Researcher: Which surface of the target does the binder cover? The target is an HTH iclR-type domain-containing protein, and the binder is a nanobody.

Target sequence: MVRKVDQTKINKILEALKKHPEGTYVSQISRETNLAKTTVSYLINTKLKDKIQEIILGEKGLFKILKLKT

Starting nanobody: DVQLVESGGGLVQAGGSLRLSCAASGFTFSNSFMYWGRQAPGKGREWVSGISPAGDDIAYASSVKGRFTISRDNAKNTLYLQMNNLKPEDTALYYCVKPGRRYDPETGTVEVYNYWGQGTQVTVSS

A model of the two together, with the target as the first chain:
Amino acid sequence: MVRKVDQTKINKILEALKKHPEGTYVSQISRETNLAKTTVSYLINTKLKDKIQEIILGEKGLFKILKLKT
Amino acid sequence: DVQLVESGGGLVQAGGSLRLSCAASGFTFSNSFMYWGRQAPGKGREWVSGISPAGDDIAYASSVKGRFTISRDNAKNTLYLQMNNLKPEDTALYYCVKPGRRYDPETGTVEVYNYWGQGTQVTVSS
Repeated sequence: MVRKVDQTKINKILEALKKHPEGTYVSQISRETNLAKTTVSYLINTKLKDKIQEIILGEKGLFKILKLKT
Repeated sequence: DVQLVESGGGLVQAGGSLRLSCAASGFTFSNSFMYWGRQAPGKGREWVSGISPAGDDIAYASSVKGRFTISRDNAKNTLYLQMNNLKPEDTALYYCVKPGRRYDPETGTVEVYNYWGQGTQVTVSS
């Protein structure tokens, strides 16, 4: 169940992901959308989980590259 | 084509400080995540710290948090590690690491592939 406020934030995150077809990361999305990093991370891992491909970087998965699924 | 050249290692007494540098070339440094890794004698490689392309997202292994500071200068294509309050267990060969993706023609897929420099030795005496 998606509230109207959440859908506006979701759309901003989707537009940021579309700008970076090669992939991006949470902090860059936060800067481009003016949303808090915690909000971006929450929506990525909940409402957008099925739309996003994650590419794990580093030995312990320290950073993730995020891109839209094709 | 990726080249990573570490420097700044040396012999230091416990409690001392060192600053490591990594000169990077062969890729767009400002678009890449970067890491420091290390390998102590007789042990496997472990990650130490990582930093995002813009420098706005930073992480540390718990064993170095509060003592080590990662930074980058994108205008100079250089990665840094400031190491303070060094301990004998910090003795290791320290590597600059660039995560990357490589097309594998045998599998037809893109795989994660890390580029490691030659390393710079840090030796901490008690």

Modeller: It covers a largely hydrophobic patch of loops and strands, formed by target Tyr25, Ile55, Leu57, Leu62, Phe63 and Ile65, with Glu22 and Arg31 alongside. Numbering runs sequentially along each chain, without an antibody scheme. All structures and binding effects discussed here are computed rather than measured.

Researcher: What does phenylalanine 33 to tyrosine do in the binder's CDR1?

Modeller: It ranks lower than the start. Phe33 rests against target Tyr25, Leu57, Phe63 and Ile65, where an added hydroxyl may be hard to bury. The variant has no reliable pose to confirm that.

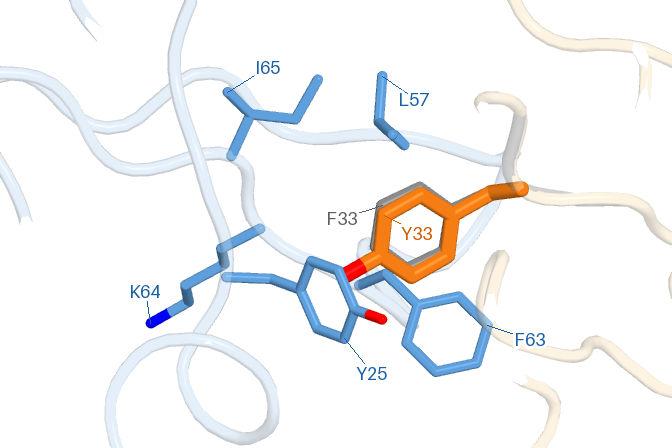
Phenylalanine 33 to tyrosine, overlaid on the earlier pose, with the old side chain gray, the new one orange and target residues, including Tyr25 and Phe63, blue. In every panel, a dashed line is a polar contact in that particular model; some don't hold up in repeat predictions, and the text doesn't count them.

Researcher: And aspartate 57 to phenylalanine, in CDR2?

Modeller: Predicted binding is reduced. Binder Asp57 only grazes target Ser27 and Phe63. A bulky ring may fit poorly beside that serine, though its placement is uncertain.

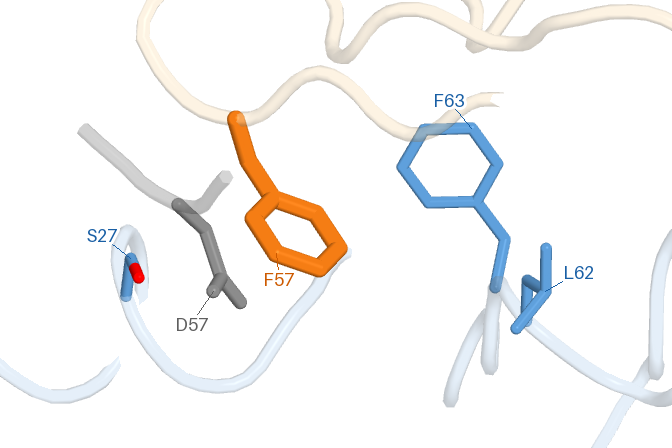
Aspartate 57 to phenylalanine, with target Ser27, Leu62 and Phe63.

Researcher: What about proline 53 to isoleucine, in the same loop?

Modeller: That is expected to reduce affinity. Pro53 lies against target Tyr25, and no dependable pose emerges with isoleucine. Proline restricts the backbone, so it may help shape CDR2 around that ring.

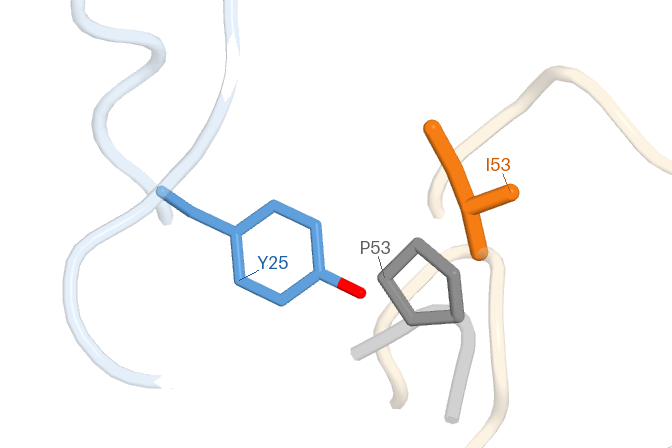
Proline 53 to isoleucine, with target Tyr25.

Researcher: Suppose glycine 50 to arginine comes with proline 53 to lysine.

Modeller: The pair ranks lower. Originally Gly50 brushes target Phe63 and Pro53 meets target Tyr25; the variant cannot be placed reliably. Two long, positive side chains in CDR2 may suit this aromatic surface poorly, but their effects cannot be separated.

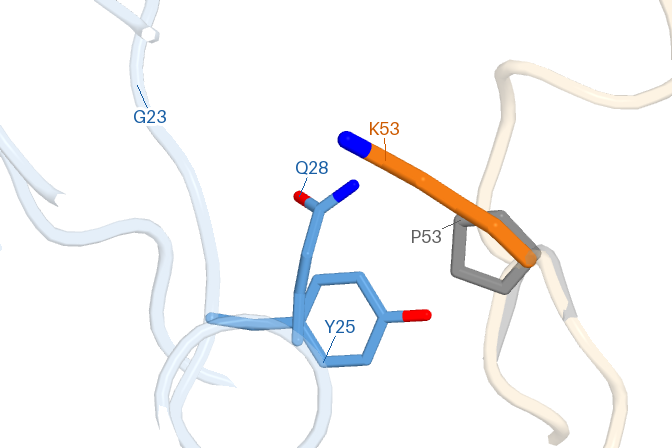
Proline 53 to lysine, overlaid on the earlier pose, with target Gly23, Tyr25 and Gln28.

Researcher: How does phenylalanine 33 to leucine fare?

Modeller: Predicted binding is reduced, so the start remains the running best. Leucine is hydrophobic but may lack the breadth to span target Tyr25, Leu57, Phe63 and Ile65 as the ring does. Its own contacts are unresolved.

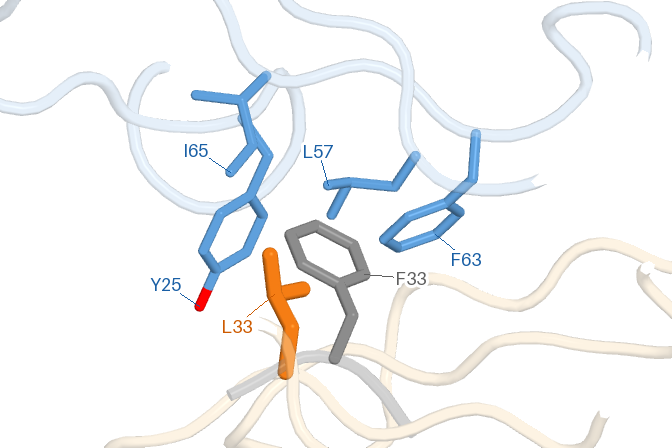
Phenylalanine 33 to leucine, with target Tyr25, Leu57, Phe63 and Ile65.

Researcher: What of aspartate 57 to glutamate together with proline 99 to tyrosine, in CDR3?

Modeller: This step ranks higher, and both mutations enter the running best. The longer Glu57 reaches target Tyr25 and hydrogen bonds to both the side chain and backbone of target Ser27. Where Pro99 met only target Leu57, Tyr99 also covers Ile55 and Ile65. Binder Tyr35 gains packing against target Leu57, while binder Arg101 leaves target Ile55. Either mutation could be responsible.

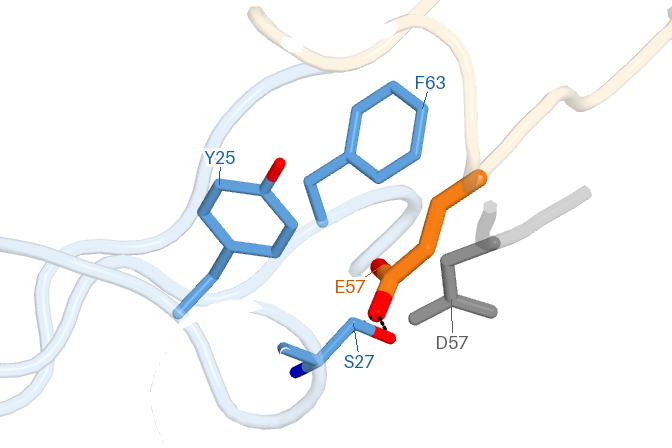
Aspartate 57 to glutamate, with target Tyr25, Ser27 and Phe63.

Researcher: From there, what happens with phenylalanine 33 to tyrosine plus tyrosine 35 to leucine?

Modeller: Predicted binding is greatly reduced. Both original CDR1 rings press against target Leu57 and Phe63, and the variant has no trustworthy pose. Tyr33 already ranks lower alone, so the share due to Leu35 is unknown.

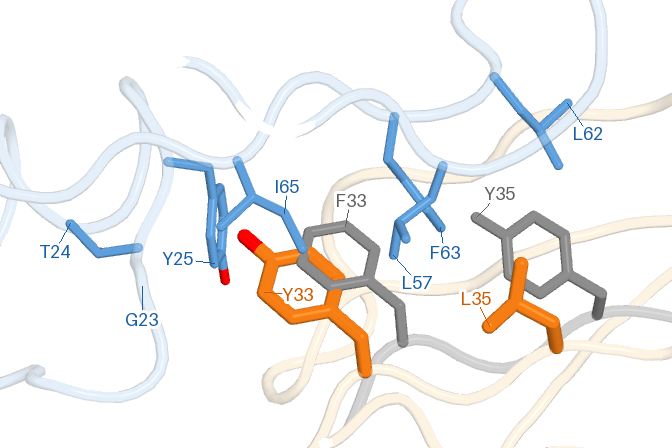
Phenylalanine 33 to tyrosine and tyrosine 35 to leucine, with target Tyr25, Leu57, Phe63 and Ile65.

Researcher: And proline 53 to histidine?

Modeller: It ranks far lower. Histidine offers a ring, but no clear arrangement replaces proline's packing against target Tyr25. As with isoleucine, I infer that proline's compact, rigid shape matters.

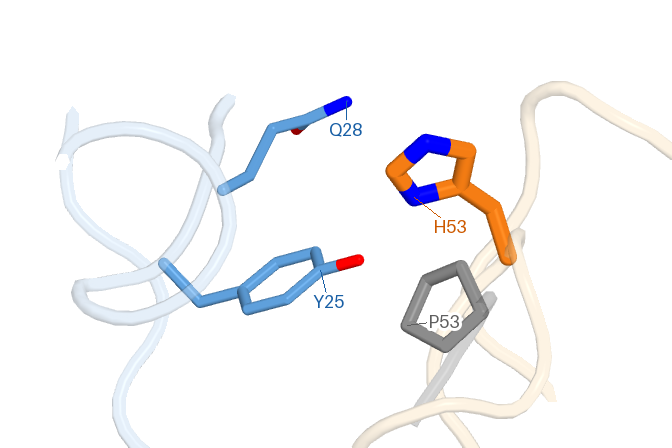
Proline 53 to histidine, with target Tyr25 and Gln28.

Researcher: What does glycine 50 to serine do?

Modeller: It is expected to enhance affinity greatly, and joins the running best. Where glycine hardly reached target Phe63, Ser50 sits against it and hydrogen bonds to the backbone of target Leu57. Binder Trp47, in the framework, gains packing and a backbone hydrogen bond with that same leucine, and binder Phe33 adds target Thr24. A small hydroxyl group seems to fill a gap while satisfying a polar backbone atom.

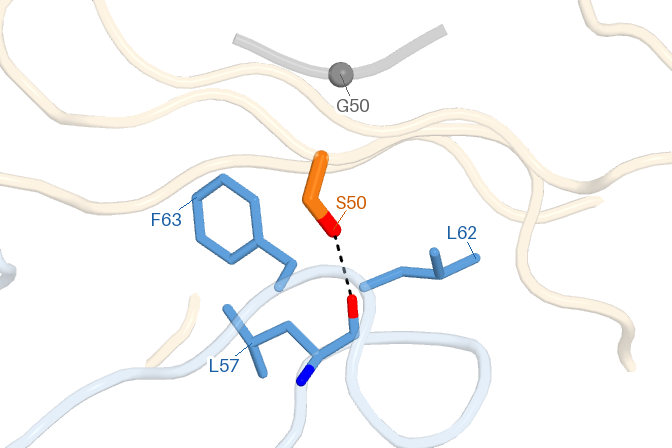
Glycine 50 to serine, with target Leu57, Leu62 and Phe63.

Researcher: How about aspartate 56 to asparagine with tyrosine 99 to histidine?

Modeller: That step ranks far lower. Asp56, in CDR2, hydrogen bonds to target Tyr25 and forms a salt bridge with target Arg31. Tyr99 covers target Ile55, Leu57 and Ile65 and now bonds to the backbone of target Glu22. Losing the charge or shrinking the ring could each be costly, but no reliable pose is available to examine.

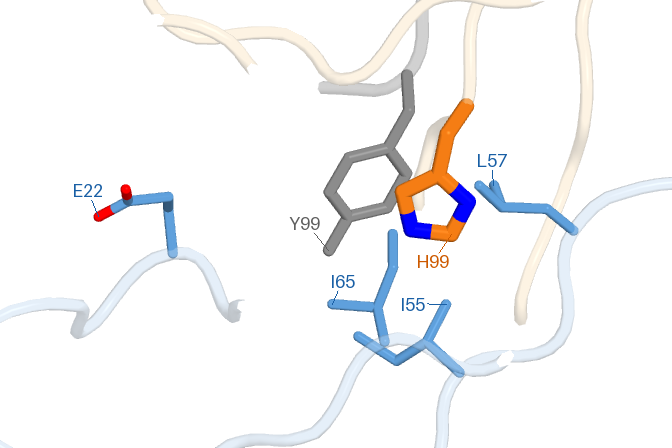
Tyrosine 99 to histidine, with target Glu22, Ile55, Leu57 and Ile65.

Researcher: And tyrosine 99 to alanine on its own?

Modeller: Predicted binding is sharply reduced. Ala99 keeps target Leu57 but loses Ile55, Ile65 and the bond to Glu22. The pose shifts, and although binder Ala54 and Arg101 pick up contacts, Phe33, Tyr35 and Trp47 each give some up. The large ring appears to help seat the whole nanobody.

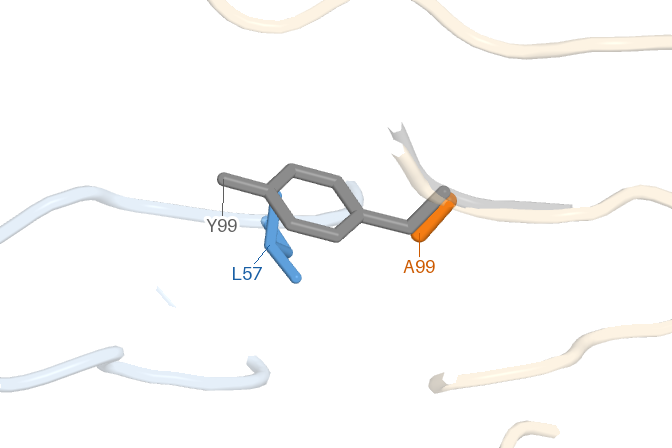
Tyrosine 99 to alanine, with the old binder overlaid on the new pose beside target Leu57.

Researcher: What follows from arginine 101 to alanine, also in CDR3?

Modeller: Predicted binding is improved, making this the running best. Arg101 lay against target Glu22 and Lys67, its positive charge close to the lysine's, whereas Ala101 only skims the surface. Binder Lys98 gains a salt bridge to target Glu22, Tyr99 packs against that glutamate, and binder Tyr103 reaches target Lys69. Relief of repulsion plausibly helps, even though Trp47 loses target Leu57 and Glu57 loses its bond to the target Ser27 backbone.

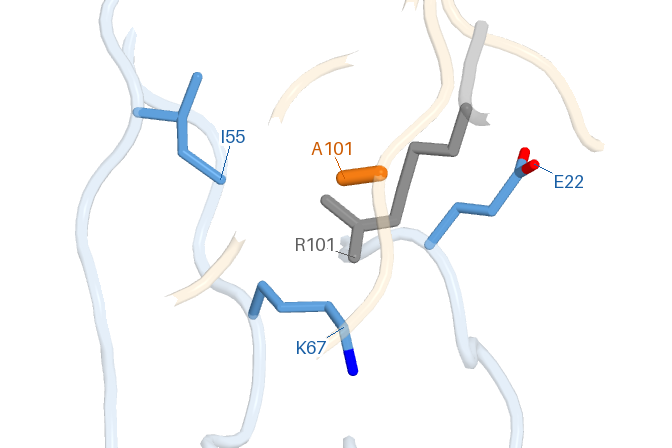
Arginine 101 to alanine, with target Glu22, Ile55 and Lys67.

Researcher: Where does phenylalanine 33 to isoleucine rank?

Modeller: Lower than the running best. Ile33 keeps target Phe63 and Ile65 but no longer reaches Thr24, Tyr25 or Leu57. Binder Ser50 and Tyr99 also lose their hold on target Leu57. Taken with leucine and tyrosine, this suggests a need for a broad ring without a polar tip.

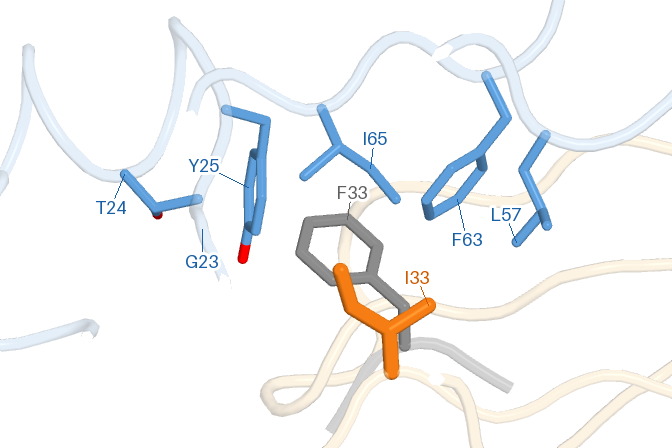
Phenylalanine 33 to isoleucine, with target Thr24, Tyr25, Leu57, Phe63 and Ile65.

Researcher: What about the reversal, glutamate 57 to aspartate?

Modeller: Predicted binding is about unchanged, and Glu57 stays. Aspartate loses the hydrogen bond to target Ser27 but keeps Tyr25 and adds Phe63, while binder Trp47 regains packing against target Leu57. That bond seems dispensable here, hinting that Tyr99 contributed more in the earlier paired step.

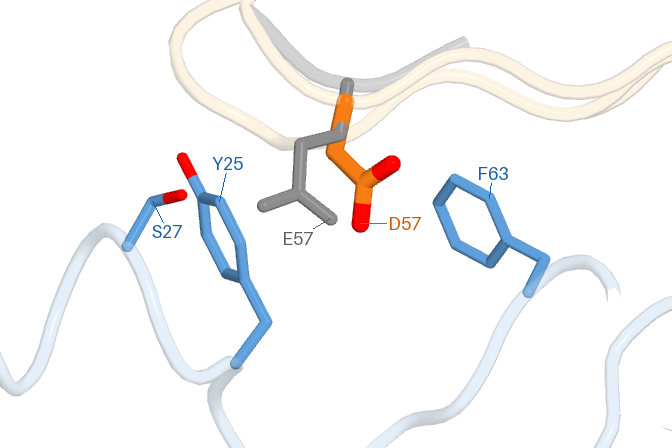
Glutamate 57 to aspartate, with target Tyr25, Ser27 and Phe63.

Researcher: And serine 52 to isoleucine, in CDR2?

Modeller: That is expected to reduce affinity greatly. Ser52 hydrogen bonds to target Tyr25. Isoleucine touches target Tyr25 and Phe63 but cannot make that bond, and binder Asp56 loses both its bond and its packing with Tyr25. The added bulk apparently disrupts the polar network around this tyrosine.

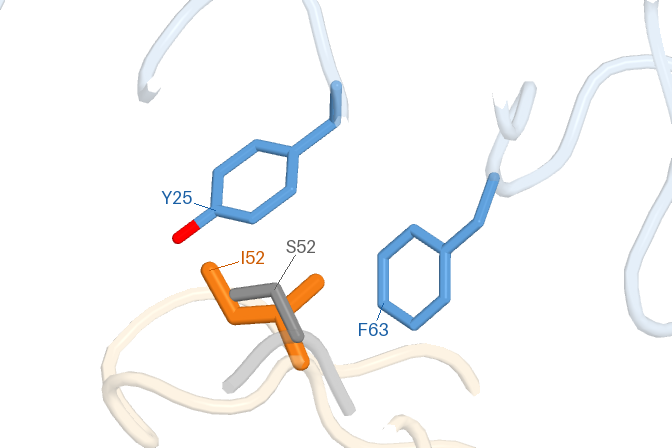
Serine 52 to isoleucine, with target Tyr25 and Phe63.

Researcher: What if serine 52 to tryptophan accompanies aspartate 56 to tryptophan?

Modeller: The pair ranks far lower. It replaces both hydrogen-bonding partners of target Tyr25 and removes the charge facing target Arg31. Crowding by two large rings is plausible, though the binding geometry is unresolved.

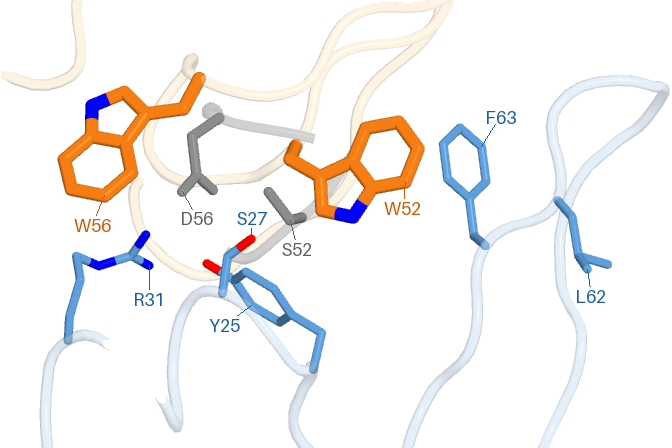
Serine 52 to tryptophan and aspartate 56 to tryptophan, with target Tyr25, Arg31 and Phe63.

Researcher: How does tyrosine 99 to phenylalanine compare?

Modeller: It ranks about level, so Tyr99 is kept. Phe99 still covers target Ile55, Leu57 and Ile65 but drops the contacts with Glu22, and binder Val110 loses target Ile55. Set beside alanine, this suggests the ring matters much more than its hydroxyl.

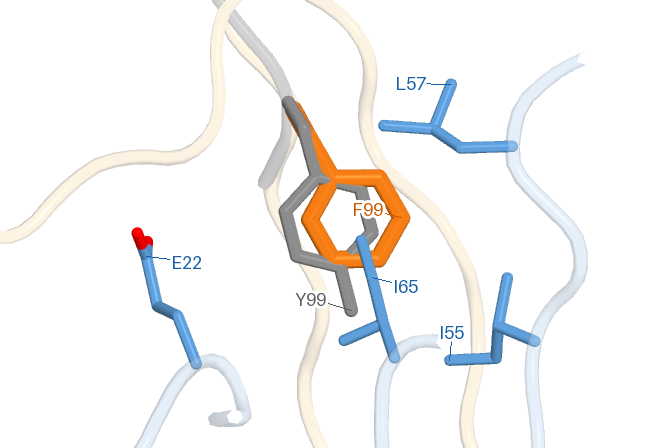
Tyrosine 99 to phenylalanine, with target Glu22, Ile55, Leu57 and Ile65.

Researcher: And tyrosine 113 to arginine, in CDR3?

Modeller: Predicted binding is essentially unchanged, and the mutation is not carried forward. Neither side chain makes a lasting contact with the target, which probably explains the tolerance.

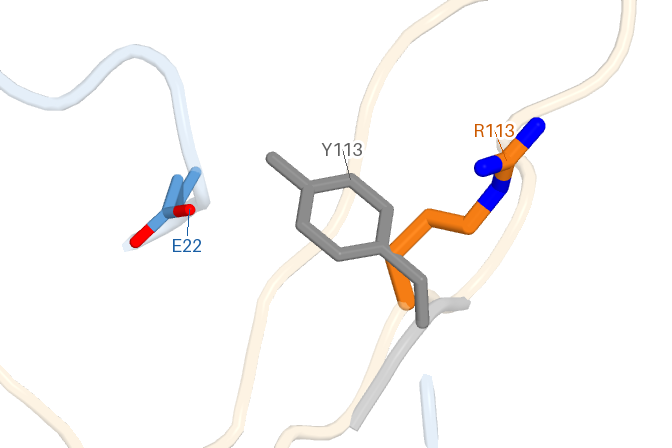
Tyrosine 113 to arginine, with target Glu22.

Researcher: Which design comes out best overall?

Modeller: The one combining glycine 50 to serine, aspartate 57 to glutamate, proline 99 to tyrosine and arginine 101 to alanine. It ranks far higher than the start, and its interface is predicted with confidence.

Final nanobody: DVQLVESGGGLVQAGGSLRLSCAASGFTFSNSFMYWGRQAPGKGREWVSSISPAGDEIAYASSVKGRFTISRDNAKNTLYLQMNNLKPEDTALYYCVKYGARYDPETGTVEVYNYWGQGTQVTVSS

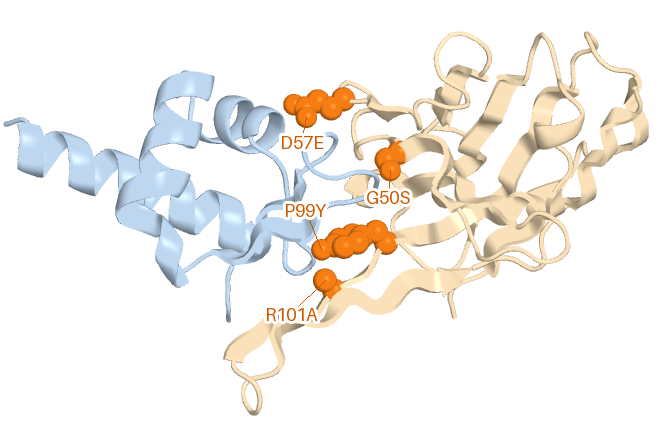
The whole final complex, with the target pale blue, the binder pale orange and the side chains that differ from the start as orange spheres.

Researcher: So what does this target want from a binder?

Modeller: The predictions favor aromatic rings over its hydrophobic patch: phenylalanine at binder position 33, and tyrosine or phenylalanine at 99. Around target Tyr25 they favor compact Pro53 and hydrogen-bonding Ser52, probably with Asp56 facing target Arg31, although that aspartate changes only in paired steps. At binder position 50 they favor serine, which reaches the backbone of target Leu57, and at binder position 57 either acidic residue serves.

They argue against a hydroxyl or an aliphatic replacement at binder position 33, bulk at 52 or 53, phenylalanine at 57 and a small side chain at 99. At 101, they favor alanine over an arginine that places its charge beside target Lys67.